# Mutating a nanobody against a DUF1653 protein

The target is a DUF1653 domain-containing protein from Negativicutes, possibly one domain of it: MKPLLHFIESRGFFCIYLLCYNGKKEERAMERALPKAGETWLHFKNKRYEIIACPVIHSETREQYCVYKALYGDGGIYCRPLDMFMSEVDHVKYPDVRQKYRFEKIGK

The starting binder is a nanobody (VHH): QVQLVESGGGLVQAGGSLRLSCTASGYTGIISRTAWYRQAPGKERELVAAIQLSGATTYADSVKGRFTISRDNTKNTVSLQMDSLKPEDTAVYYCNARIISDKKGRLRSFWGQGTQVTVSS

In silico complex, binder last:
Amino acid sequence: MKPLLHFIESRGFFCIYLLCYNGKKEERAMERALPKAGETWLHFKNKRYEIIACPVIHSETREQYCVYKALYGDGGIYCRPLDMFMSEVDHVKYPDVRQKYRFEKIGK
Amino acid sequence: QVQLVESGGGLVQAGGSLRLSCTASGYTGIISRTAWYRQAPGKERELVAAIQLSGATTYADSVKGRFTISRDNTKNTVSLQMDSLKPEDTAVYYCNARIISDKKGRLRSFWGQGTQVTVSS
Repeated sequence: MKPLLHFIESRGFFCIYLLCYNGKKEERAMERALPKAGETWLHFKNKRYEIIACPVIHSETREQYCVYKALYGDGGIYCRPLDMFMSEVDHVKYPDVRQKYRFEKIGK
Repeated sequence: QVQLVESGGGLVQAGGSLRLSCTASGYTGIISRTAWYRQAPGKERELVAAIQLSGATTYADSVKGRFTISRDNTKNTVSLQMDSLKPEDTAVYYCNARIISDKKGRLRSFWGQGTQVTVSS
């Protein structure tokens, strides 16, 4: 809260909430383990992929990628910028999708 | 502790300009993407502009040609130059950074506290 957010002034409730999410705590830190080779990950359209290599570093730009193989169809191999692979589902475009991230690790 | 500090917001007349800055500190690893988002009262937070480590940029259609995102790696600063401002650009602007750490194999995402931009007509 407050925190929020920035804080909301009609308070009451703000005193404790304001400081709890003065932006620095929860909103400032989200952490996910990177994909590792051999893991199986689920795309939000219910398609499964095996991680082939991650991170893969573009030798010129130094941008990091995830390389992954479809576990369906002809087994195509794809790459995507790592932060885009790890990004959240656009729930405005896909309001019925329950999965938070575009790709989520399955199993262990 | 990772901190993203925004600056440069304020009140400006329509047609005017502002330059927002976001400075990152207290992190280890590599910033893979820095972006500006904005949220107007009663609306959802929306992407305004982003810059990748590669230098590739992305802009919302509503700001193309008016806003320019840029990065100064020597100062760990990402700026948003906002020209030809309209009342519709009024919002709280937030800096967002995605940071990748090789040592732990983790992607972390951080937000600043936001800076108010108010464009009066």

The site includes a helical patch around target D83, strands around E31 and Q64, and nearby loops. The binder's CDR1 touches D83, CDR2 reaches T61 through E63 as well as D83, and CDR3 pairs its backbone with target M30, R32 and L34. Numbering is sequential along each chain, without antibody conventions.

All structures and outcomes here are computed predictions, and none comes from an experiment. Each variant is made from, and compared with, the best design so far, called the template.

## R33E

Q: Binder R33, in CDR1, rests against target D83. Is R33E predicted to favour or disfavour binding?

A: It is predicted to disfavour binding, and the variant has no reliable pose. Glutamate probably puts a negative charge too near the aspartate.

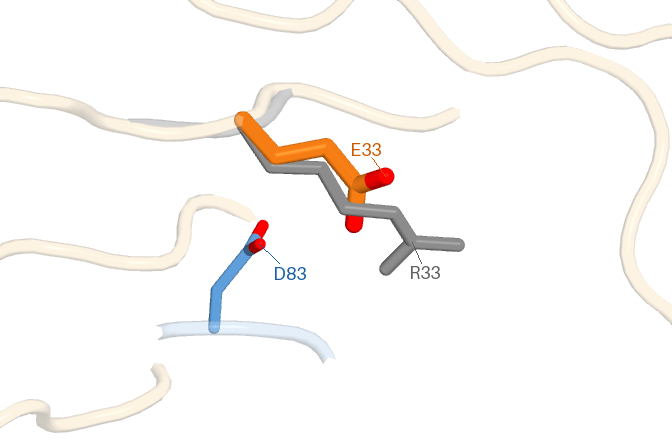
R33E laid onto the template's pose near target D83, with the old side chain gray, the new one orange and target residues blue. The close-ups each come from a single predicted structure, whose polar contacts are dashed; the text goes by what most predictions agree on, which may be fewer bonds.

## S109Y

Q: Binder S109, in CDR3, touches target M30 and shares a backbone hydrogen bond with it. Does S109Y affect modelled binding?

A: It seems to: predicted binding weakens, with no dependable pose. A large ring may not fit where the backbones run so close.

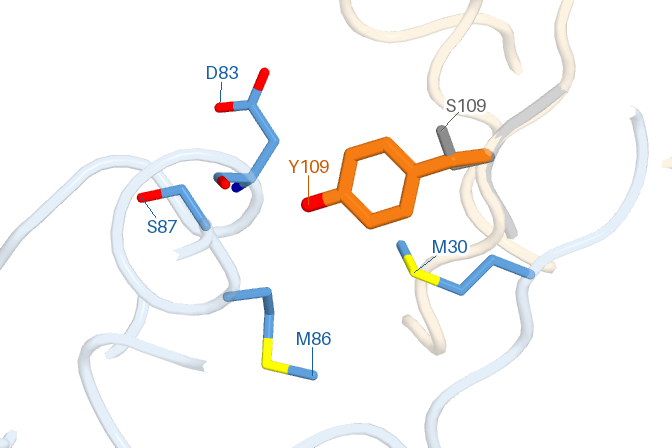
S109Y laid onto the template's pose, with target M30, D83, M86 and S87.

## S32R, G105T and L107M

Q: Binder S32 in CDR1 touches target D83. In CDR3, G105 and L107 pair with the backbone of target L34 and R32, respectively, and L107 also contacts D83 and M86. Are S32R, G105T and L107M together expected to weaken binding?

A: Yes, they are, and the binder's placement becomes uncertain. Crowding near D83 or disturbed backbone pairing could be responsible, but no single mutation can be blamed.

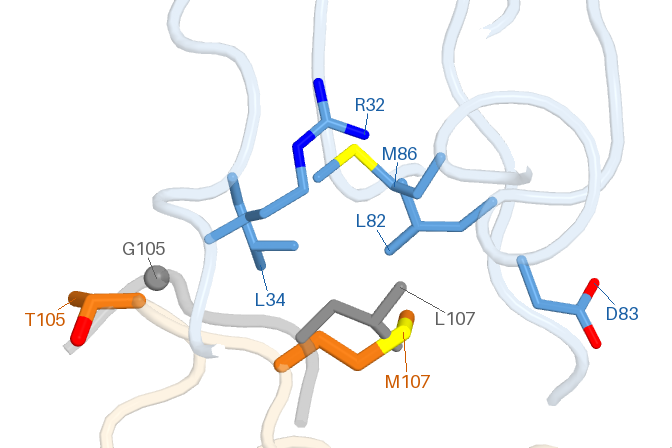
L107M and G105T with target R32, L34, L82, D83 and M86.

## F110I

Q: Binder F110, in CDR3, only grazes target E27. Does F110I make the predicted association less stable?

A: Yes, the predicted association is less stable, and no clear pose emerges. So light a contact doesn't explain this, though the ring may help shape CDR3.

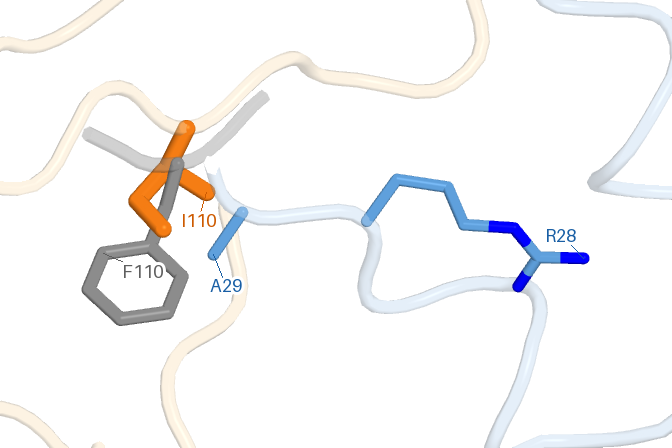
F110I with target R28 and A29.

## I30T, L53T and R106I

Q: Binder I30 in CDR1 brushes target Q64, L53 in CDR2 leans on target R62, and R106 in CDR3 forms a salt bridge with target E31. What is the expected outcome of I30T, L53T and R106I together?

A: Binding is likely improved, and this variant becomes the template. T30 still brushes Q64, and I106 touches E31 without the salt bridge. T53 contacts R62 and E63, while binder D102 meets target P55. Binder T53 and S54 each gain a backbone hydrogen bond to E63. A snugger CDR2 may help, but the credit belongs to the set.

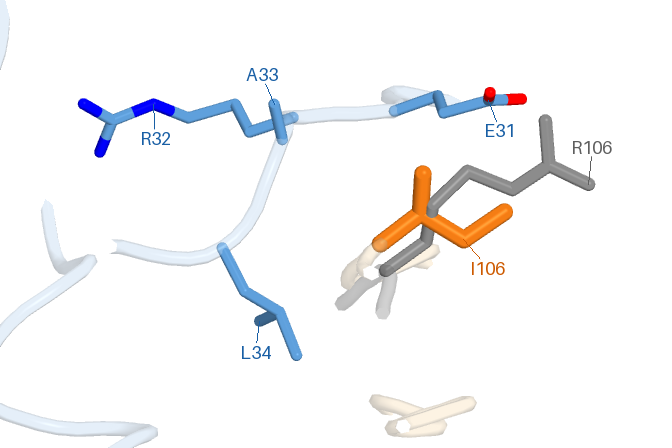
R106I with target E31, R32, A33 and L34.

## G105A

Q: Binder G105 hydrogen-bonds to target L34, backbone to backbone. Is G105A predicted to favour or disfavour binding?

A: Neither, by prediction, so the template keeps glycine. A105 retains the bond, although binder D102 loses touch with target P55. There seems to be room for a methyl group, with little to gain from it.

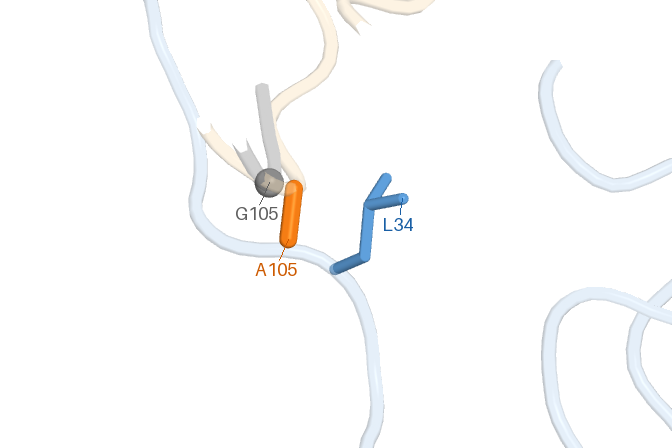
G105A with target L34.

## I100W

Q: Binder I100, in CDR3, sits against target Q64 and L82. Does I100W affect modelled binding?

A: It seems to: predicted binding weakens sharply, leaving no trustworthy pose. Tryptophan is probably too large for the space that isoleucine occupies.

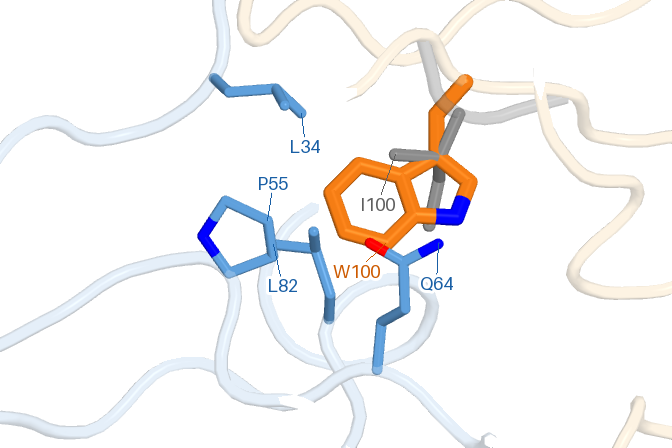
I100W laid onto the template's pose, with target L34, P55, Q64 and L82.

## R33H

Q: Binder R33 lies against target D83. Is R33H expected to weaken binding?

A: Yes, by a large predicted margin, and the pose is unresolved. Histidine is shorter and mostly neutral. Together with R33E, this suggests that avoiding a negative charge isn't enough, and that arginine's reach or positive charge matters.

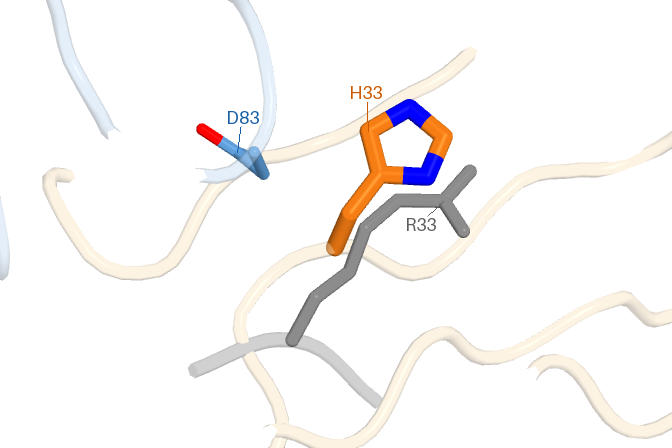
R33H with target D83.

## R98Y

Q: In the template, binder R98 in CDR3 presses against target D83 and forms a salt bridge with it. Does R98Y make the predicted association less stable?

A: No, the predicted association becomes more stable, and Y98 joins the template. The pose shifts, with the ring lying against target D83 and S87. Binder R33 and T53 gain backbone hydrogen bonds to D83, and R33 also touches S87. Meanwhile, binder Q52 and T53 lose hydrogen bonds to target E63, and S54 leaves target T61. A closer fit around D83 appears to outweigh these losses and the salt bridge.

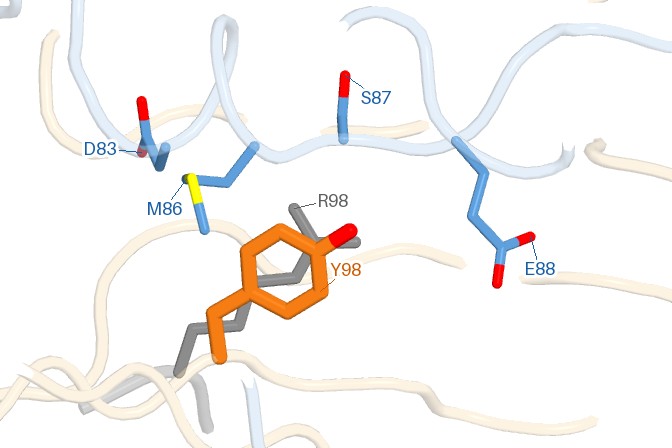
R98Y with target D83, M86, S87 and E88.

## S32I

Q: Binder S32 touches target D83. What is the expected outcome of S32I?

A: Binding is likely much impaired, with no convincing pose. A branched, greasy side chain may crowd the aspartate and cut it off from water.

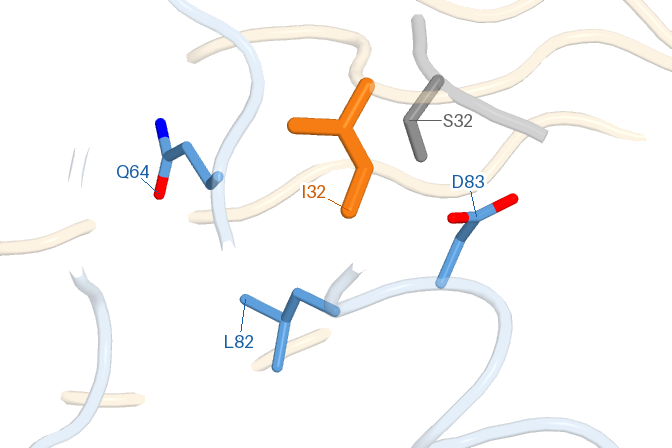
S32I with target Q64, L82 and D83.

## S32D, R33E and I100P

Q: Binder S32 touches target D83, R33 has a backbone hydrogen bond to D83 and contacts S87, and I100 now nestles against target L34 and L82. Are S32D, R33E and I100P together predicted to favour or disfavour binding?

A: They strongly disfavour predicted binding, and no pose is well supported. Two new acids could repel D83, and proline could distort CDR3. R33E has already fared badly alone, but each mutation's share here is unknown.

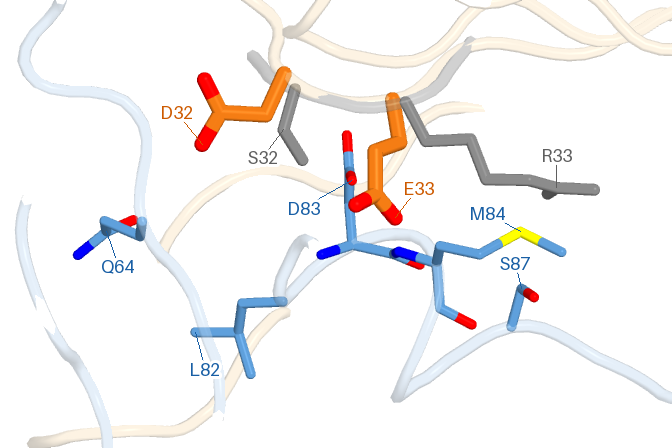
R33E and S32D laid onto the template's pose, with target Q64, L82, D83, M84 and S87.

## Q52F

Q: Binder Q52, in CDR2, now lies against target D83 and M84. Does Q52F affect modelled binding?

A: It seems to: predicted binding improves, and F52 is carried forward. The pose shifts again. The ring keeps both contacts and reaches target S87, which binder R33 no longer touches. With glutamine's hydrogen bond to E63 already gone, a flat, nonpolar side chain probably makes a better neighbour for the methionine.

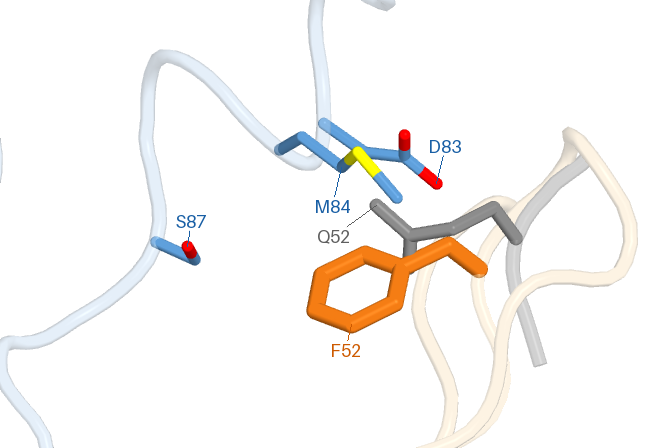
Q52F with target D83, M84 and S87.

## F52G, S54G and I100F

Q: Binder F52 covers target D83, M84 and S87, S54 skims target E63 and M84, and I100 contacts target L34 and L82. Are F52G, S54G and I100F together expected to weaken binding?

A: Yes, predicted binding falls steeply. In a shifted pose, G52 only grazes D83 and G54 only grazes E63. F100 keeps isoleucine's partners and adds D83, while binder R45 gains a salt bridge with target E88. Losing the ring at 52 is a plausible cause, though this variant doesn't isolate it.

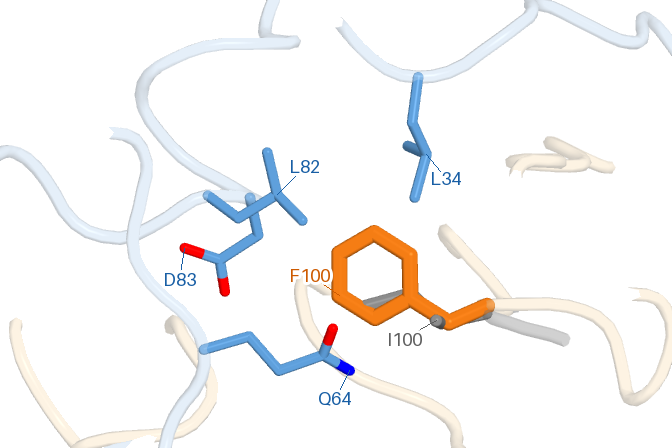
I100F with target L34, Q64, L82 and D83, the old binder laid onto the new pose.

## S54K

Q: Binder S54, in CDR2, makes only glancing contact with target E63 and M84. Does S54K make the predicted association less stable?

A: Yes, the predicted association becomes less stable. Yet K54 forms a salt bridge with target E63, hydrogen-bonds to Y65 and touches P81. The pose shifts, and binder Y98 gains contact with target M86, including a hydrogen bond to its backbone. These gains don't explain the result, and they show that extra contacts need not make a better design.

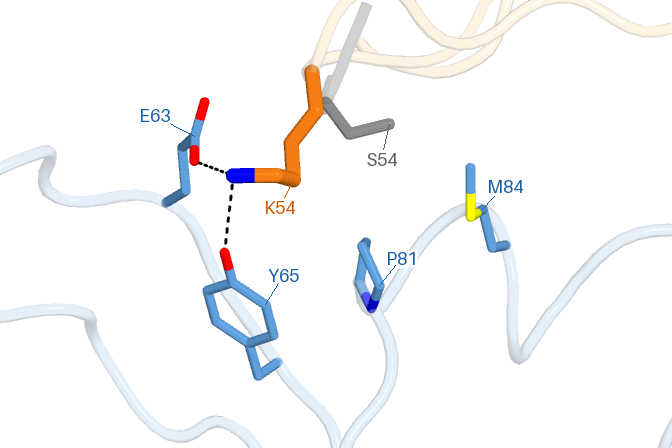
S54K with target E63, Y65, P81 and M84.

## S32G

Q: Binder S32 still rests on target D83. What is the expected outcome of S32G?

A: Binding is likely improved, and G32 enters the template. Glycine itself hardly meets D83, but binder T53 now settles against it. Binder Y98 reaches target M30, and D102 regains target P55. Removing the side chain may let the neighbouring loops sit closer, which fits the poorer results of every variant with a larger residue here.

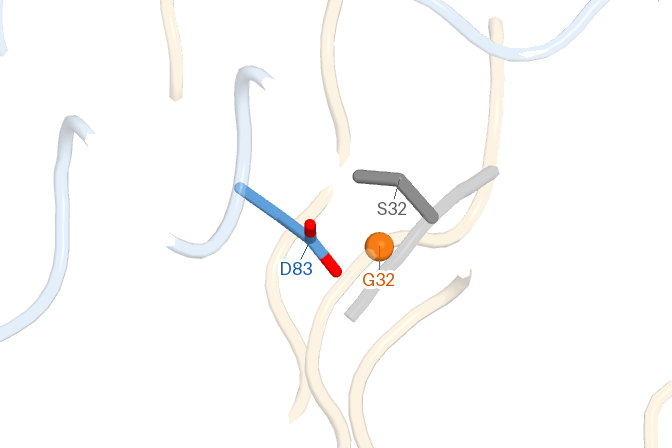
S32G with target D83.

## T34M

Q: Binder T34, in CDR1, has no consistent contact with the target. Is T34M predicted to favour or disfavour binding?

A: It does neither in the prediction, so threonine stays. Methionine makes no lasting contact either, suggesting that this side chain lies outside the interface.

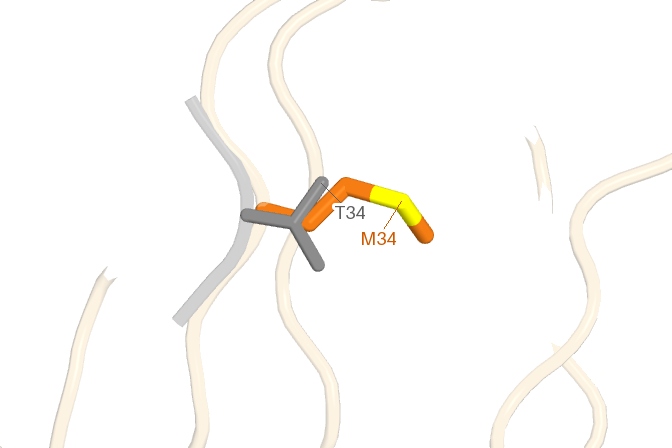
T34M, with no target residue near enough to draw.

## Y98F

Q: Binder Y98 contacts target M30, D83 and S87. Does Y98F affect modelled binding?

A: It doesn't appear to, and the template keeps tyrosine. F98 holds D83 and S87 but loses M30, while binder R33 gains a salt bridge with target E88. The ring seems to matter more than its hydroxyl.

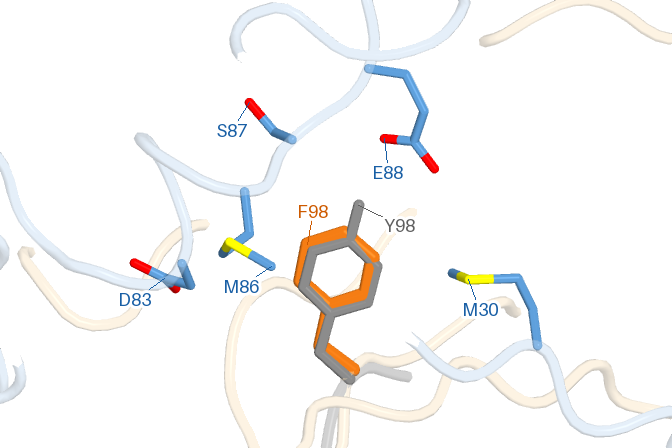
Y98F with target M30, D83, M86, S87 and E88.

## L107W

Q: Binder L107 lies against target M30 and M86 and pairs with the backbone of target R32. Is L107W expected to weaken binding?

A: Yes, the predicted loss is large. W107 keeps the backbone bond and touches target R32, L34 and M86, but loses M30. Binder Y98 also parts from target M30 and D83, and binder W111 from target A29. The bulky ring probably pushes its neighbours out of place.

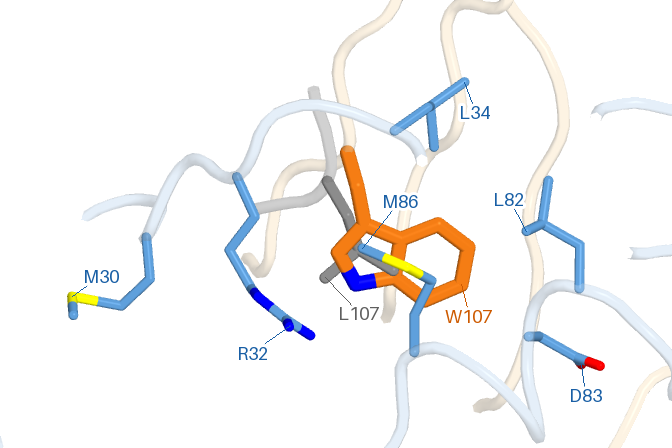
L107W with target M30, R32, L34, L82, D83 and M86.

## F52W

Q: Binder F52 spans target D83, M84 and S87. Does F52W make the predicted association less stable?

A: No, predicted stability is about the same, so phenylalanine stays. W52 keeps those contacts and adds a hydrogen bond to S87, while binder W111 loses target A29. This patch seems to accept either ring.

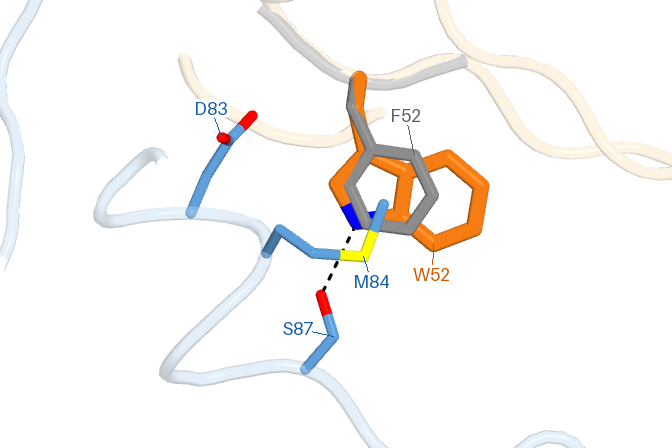
F52W with target D83, M84 and S87.

## The best design

The best design carries I30T, S32G, Q52F, L53T, R98Y and R106I. It is predicted to bind far better than the start, with a confidently modelled interface.

Its sequence is: QVQLVESGGGLVQAGGSLRLSCTASGYTGTIGRTAWYRQAPGKERELVAAIFTSGATTYADSVKGRFTISRDNTKNTVSLQMDSLKPEDTAVYYCNAYIISDKKGILRSFWGQGTQVTVSS

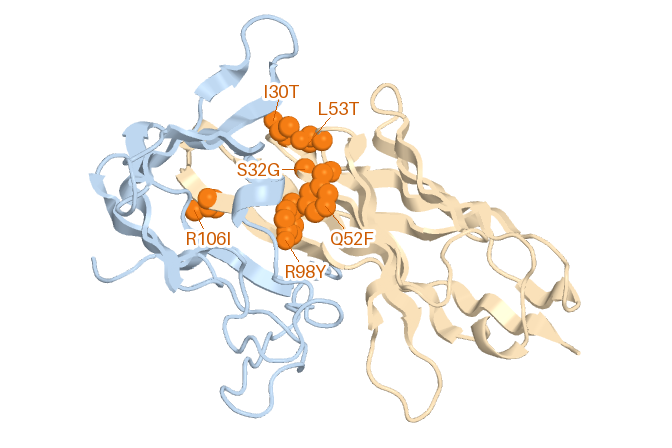
The whole complex, with the target pale blue, the binder pale orange and the side chains that differ from the start as orange spheres.

## What this target wants

The predictions favour a close fit around the helical patch at target D83, M84 and S87. Aromatic rings suit it: phenylalanine or tryptophan at binder 52, and tyrosine or phenylalanine at 98. Binder R33 and T53 hydrogen-bond to D83, although T53 is never tested alone. Arginine is preferred at 33, and glycine at 32.

The other anchor is CDR3 and the framework residue after it, where binder G105, L107, S109 and W111 form backbone hydrogen bonds along target E27 to L34. Medium-sized hydrophobic side chains are favoured beside this pairing, with binder I100 against target L34 and L82, and L107 against M30 and M86. Position 109 does better small, and 110 does better as phenylalanine, which ends up against target E26, E27 and R28. Binder R108 adds a salt bridge with target E31, though it also sits near the like-charged R28.

The predictions argue against bulk at binder 32, glutamate or histidine at 33, lysine at 54, tryptophan at 100 or 107, and tyrosine at 109. They also warn against choosing by salt bridges alone: the design improves when those at 98 and 106 are given up, and worsens when one is added at 54.